Side-chain preferences of a minibinder against a Bacillus Cna B-type domain

The target is a Cna B-type domain-containing protein from Bacillus, or possibly one domain of it. Its binding site combines strand residues with loops that offer both hydrophobic and polar groups.

Target sequence: TVDGTTITNTYKNTDKTEVSGKKVWDDNNAIDRPLSIKVDLLQNGKVIDTKEVSVATNWKYTFEKLRVYDANGVAYKYEVKEQPVAGYKSEVNGYDITNTKIKDDPKDPST

Starting minibinder, 76 residues: SKKYAQVLVYKKDGKKKLLVSPANSKDELTEKEKEKVLKIVKKKYGIKDLELKKFNFDEKLSDLIIIISLIMPIPN

The site includes target K22 to W25, N29, R33, L35 and much of the stretch from K51 to E64. All structures and outcomes here are model predictions, and experiments might show otherwise. Each trial edits the reference, the best design up to that point, which is initially the starting minibinder.

The first trial makes I71Y in the binder's third strand, where isoleucine rests against target N29. Placed in the reference, the edit is predicted to shift binding unfavorably and is dropped. The model finds no reliable pose, so the new contacts are unknown, though the ring may fit this space poorly.

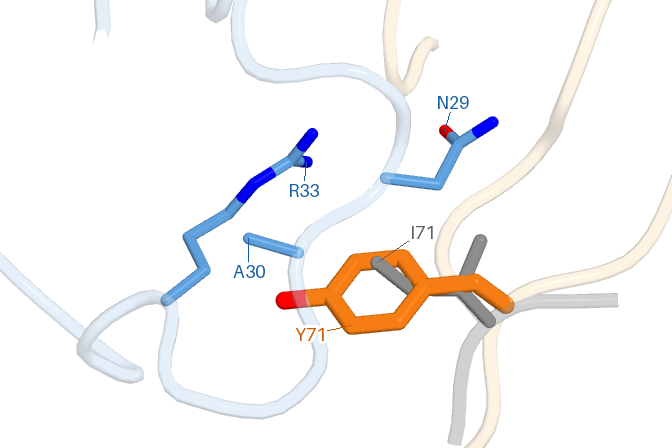
I71Y near target N29, A30 and R33, with the old side chain gray, the new one orange and target residues blue. Here and below, any dashes link polar atoms that lie close in one sampled model; the description keeps to bonds found in a majority of the models.

S21A alters a second-strand serine that touches target V55 and N58, hydrogen bonding to N58 and the V55 backbone. Predicted binding is enhanced, and this mutant becomes the reference. Alanine still touches both residues without those bonds. The hydroxyl may not have repaid the cost of shedding its water.

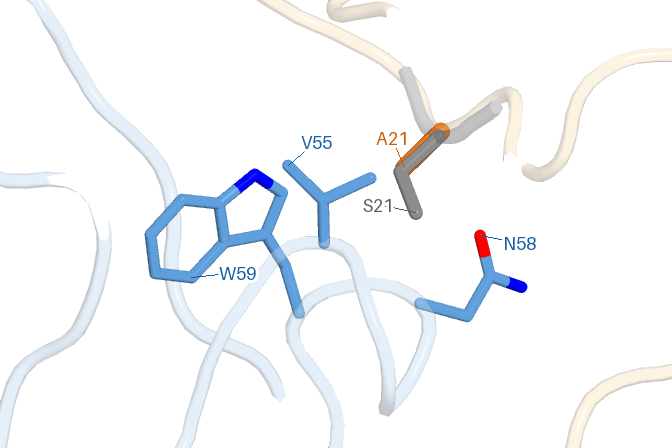
S21A with target V55, N58 and W59.

I71N again replaces the isoleucine beside target N29. The edit greatly destabilizes the modelled complex and is discarded. No dependable pose emerges here either. Since both an aromatic ring and a small amide fare worse, the position probably needs aliphatic packing, perhaps partly to support the binder's own fold.

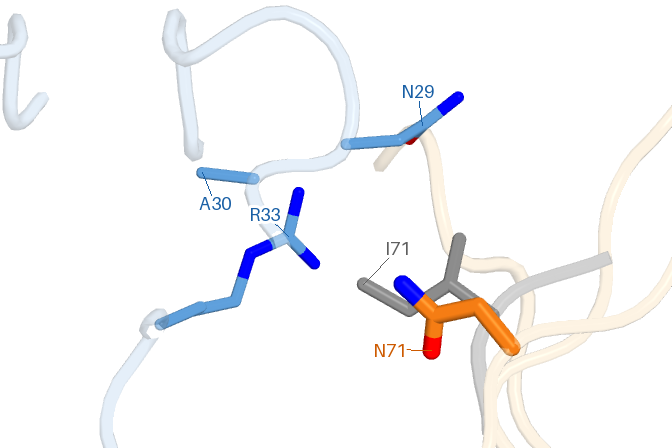
I71N with target N29, A30 and R33.

S69R lengthens a third-strand residue that only grazes target L35. The variant is predicted to be strongly detrimental and is set aside. Arginine lies against L35 and hydrogen bonds to the target R33 backbone, but binder Q6 loses its bond to R33 and its packing against target W59. The long side chain seems to disturb more useful contacts than it makes.

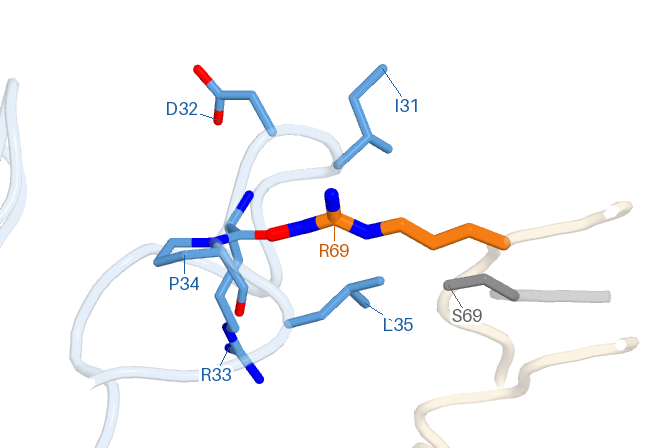
S69R with target I31, D32, R33, P34 and L35.

L61Y changes a loop leucine that nestles against target L35 and S54 while its backbone hydrogen bonds to E52. In the reference, this produces a large unfavorable shift in predicted binding and is not kept. Tyrosine holds no stable contact with the target, suggesting that its ring cannot occupy the leucine's niche.

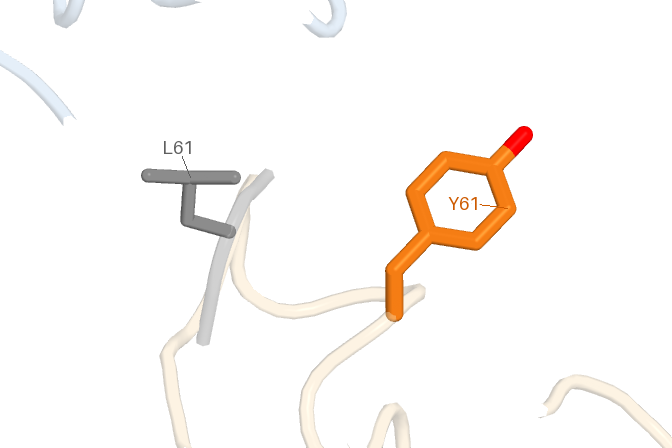
L61Y, with the old binder laid onto the new pose and no target residue close enough to draw.

S25G removes a loop side chain that brushes target V24. The mutant shows enhanced predicted binding and becomes the reference. Glycine only skims target K22, K23 and W59, but its neighbors rearrange. Binder N24 forms a backbone-to-backbone hydrogen bond with target W25, binder K26 trades its backbone bond to target K22 for packing, and binder E28 bonds to target N58. Glycine's flexibility plausibly lets the loop settle against the target strand.

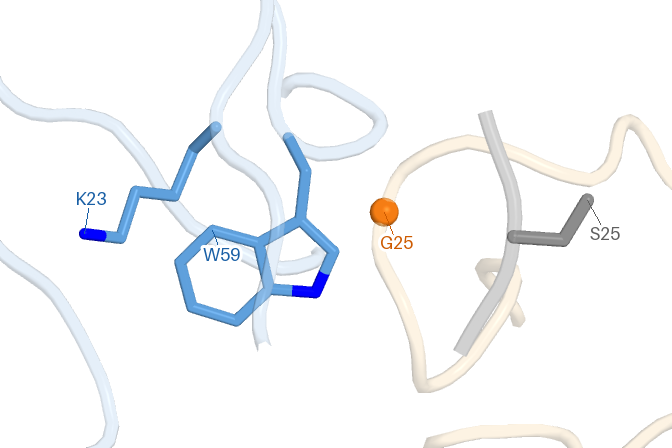
S25G with target K23 and W59, the old binder laid onto the new pose.

V7T changes a first-strand valine with no lasting target contact. The modelled complex is about as stable as before, so the reference stands. Threonine has a similar shape and likewise stays off the target. Binder E28 loses its bond to target N58, apparently at little cost.

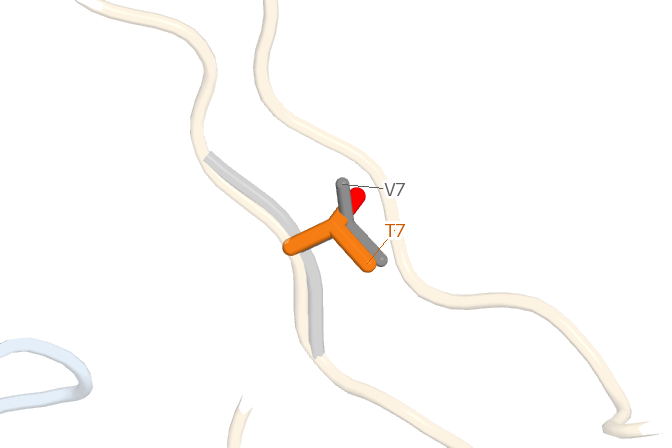
V7T, with no target residue close enough to draw.

F55N and F57K together replace loop phenylalanines, both touching target T57 and the first also N58. The variant is predicted to be beneficial and becomes the reference. Binder N55 touches target N58 and hydrogen bonds to the V55 backbone, while binder K57 forms a salt bridge with target E64. Binder D58 also pairs with target K51, and binder E59 meets target A56. Polar groups appear to suit this charged surroundings better than rings, although neither edit can be credited alone.

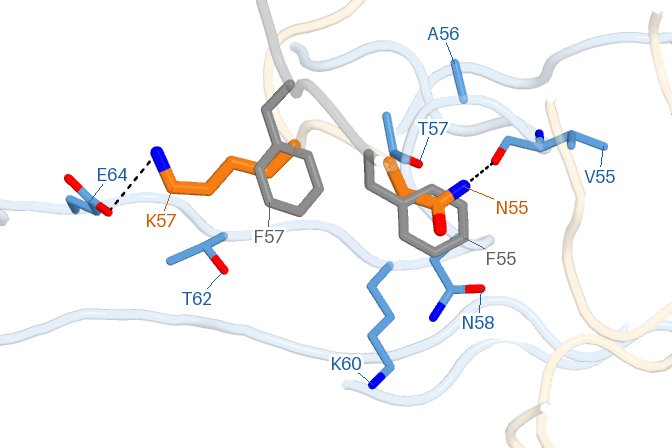
F55N and F57K with target V55, A56, T57, N58, K60, T62 and E64.

The next trial combines N56L and L61T. Binder N56 shares a backbone hydrogen bond with target A56, and binder L61 sits against target L35 and S54. Together the edits shift predicted binding unfavorably and are dropped. L56 touches A56 without the backbone bond, while T61 retains the backbone bond to target E52 and bonds to S54 but leaves L35. Binder N24 and N55 also lose hydrogen bonds to the target backbone. Lost hydrophobic packing at position 61 would agree with L61Y, but either edit could be responsible.

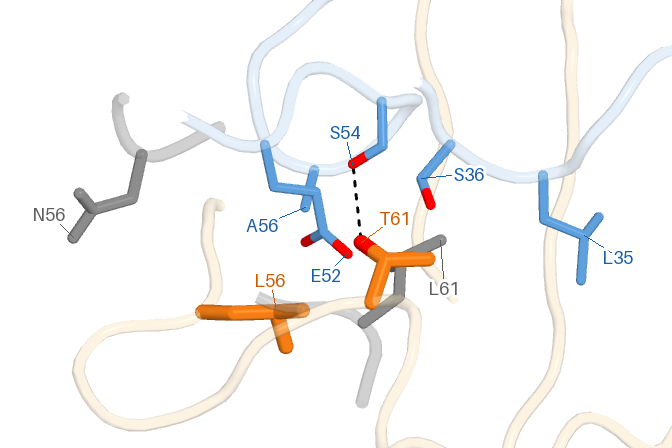
N56L and L61T with target L35, S36, E52, S54 and A56.

Y4R replaces a first-strand tyrosine lying against target N29. Predicted binding is diminished, and tyrosine stays. Arginine still reaches N29, but binder N24 gives up its backbone pairing with target W25 for other contacts, and binder E28 releases target N58. The flat ring may position this edge of the interface better than a flexible, charged chain.

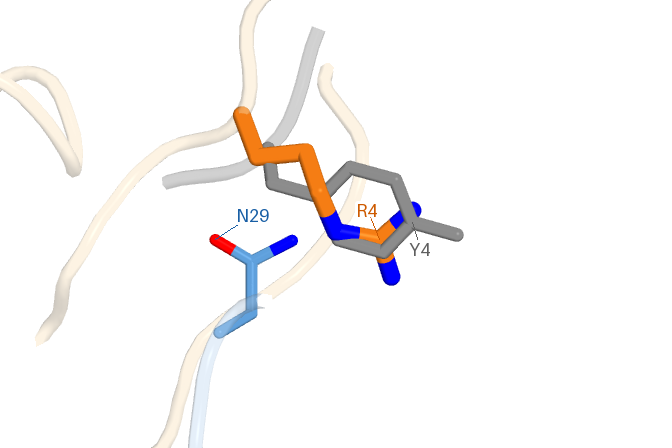
Y4R with target N29.

N24M and E59N alter the binder asparagine whose backbone pairs with target W25 and the glutamate touching target A56. The pair destabilizes the modelled complex and is discarded. M24 keeps the pairing and leans on W25, while N59 keeps the A56 contact and bonds to its backbone. Binder K26 no longer rests on target K22, but the contacts offer no clear explanation.

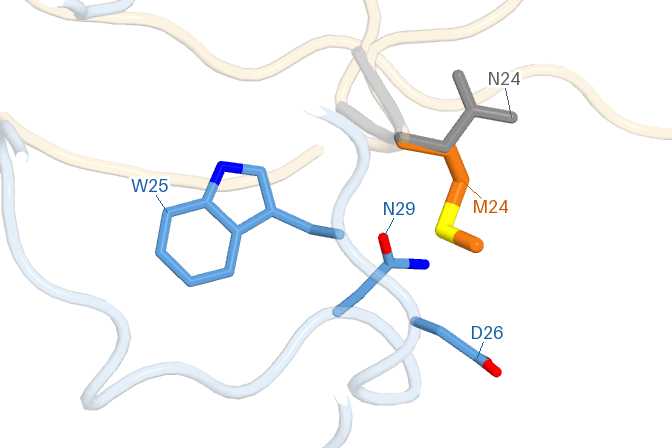
N24M with target W25, D26 and N29.

L19W and A21L enlarge second-strand residues, the first touching target A56 and the second V55 and N58. The variant is predicted to be highly detrimental and is not kept. Both retain their partners, and W19 adds a hydrogen bond to N58. However, binder N55 loses its hold on target V55 and N58, and binder E28 its bond to N58. The combined bulk probably crowds this target loop.

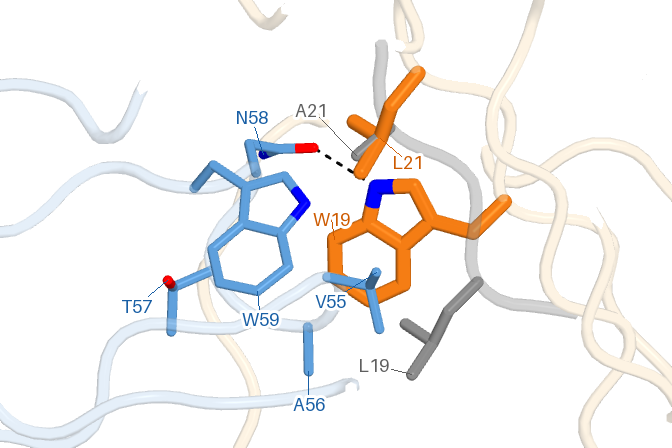
L19W and A21L with target V55, A56, T57, N58 and W59.

P22N changes a second-strand proline in glancing contact with target N58 and W59. The edit leaves predicted binding about where it was, and proline stays. Asparagine only brushes W59, consistent with a side chain that contributes little directly.

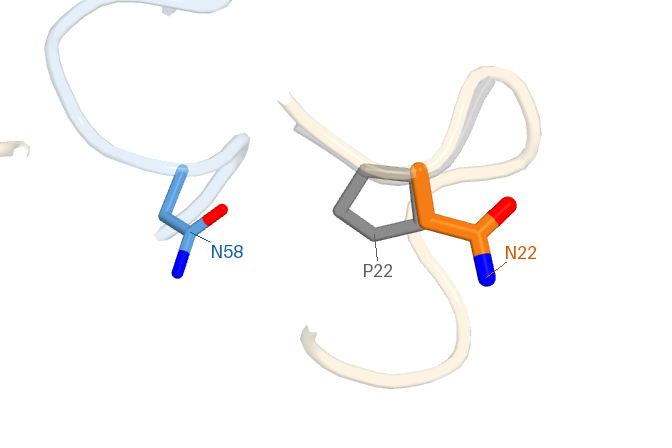
P22N with target N58.

E28D shortens a loop glutamate that hydrogen bonds to target N58 and forms a salt bridge with K60. Predicted binding is essentially preserved, and the reference is retained. Aspartate keeps only the salt bridge, so the N58 bond seems dispensable, as it did with V7T.

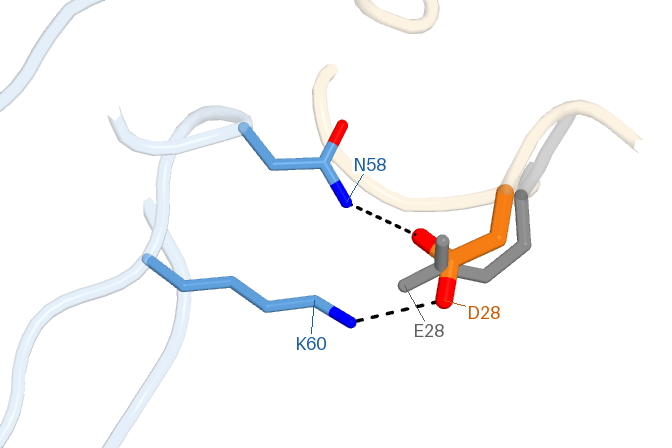
E28D with target N58 and K60.

N56H and E59Q both change binder residues at target A56, which the first engages through its backbone and the second by packing. The modelled complex is essentially unchanged in stability, and neither edit is adopted. Both interactions survive, probably because neither depends on the amide or the charge being replaced.

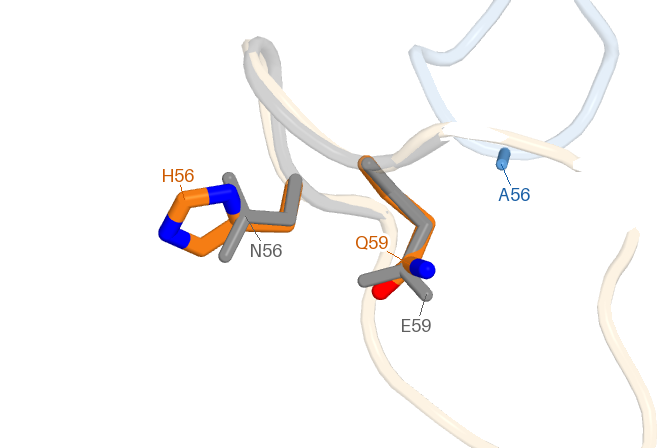
N56H and E59Q with target A56.

L19T shrinks the second-strand leucine touching target A56. The variant is predicted to be inconsequential, and leucine stays. Threonine still reaches A56, and binder L61 gains packing against target S36 and E52. A smaller side chain appears sufficient here.

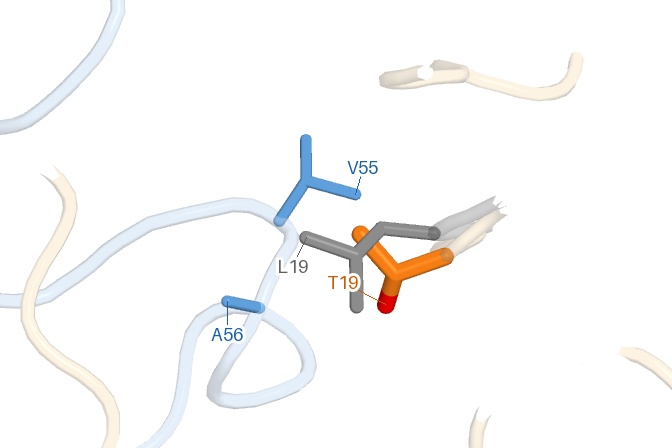
L19T with target V55 and A56.

The best design overall carries S21A, S25G, F55N and F57K. It is predicted to bind far better than the starting minibinder, and its interface is modelled with confidence.

Final sequence: SKKYAQVLVYKKDGKKKLLVAPANGKDELTEKEKEKVLKIVKKKYGIKDLELKKNNKDEKLSDLIIIISLIMPIPN

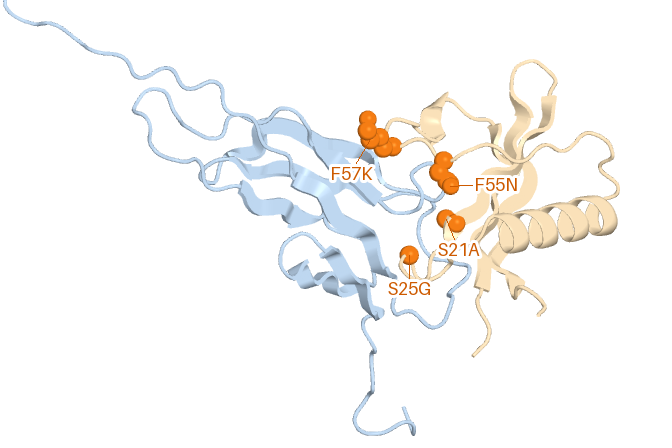
The final complex, with the target pale blue, the binder pale orange and side chains that differ from the start as orange spheres.

The predictions favor a binder that fits closely around the target loop from V55 to N58. That means alanine at binder position 21, a modest side chain at 19, and no added bulk at the two together. They favor aliphatic L61 against target L35 and S54, and I71 and aromatic Y4 against target N29. Binder Q6, never edited, bonds to target R33 and W59, and a small residue at 69 appears to leave it undisturbed.

In the binder's loops, the predictions favor glycine at 25, which accompanies backbone pairing with target W25, and the polar combination of N55 and K57, facing the target V55 backbone and E64. Either acidic residue at 28 can pair with target K60, and positions 7, 22, 56 and 59 tolerate some substitutions. They disfavor tyrosine at 61 or 71, asparagine at 71, arginine at 4 or 69, and the pairs N56L with L61T and N24M with E59N. Against this target, a new contact seems of little value if it displaces those already holding the binder in place.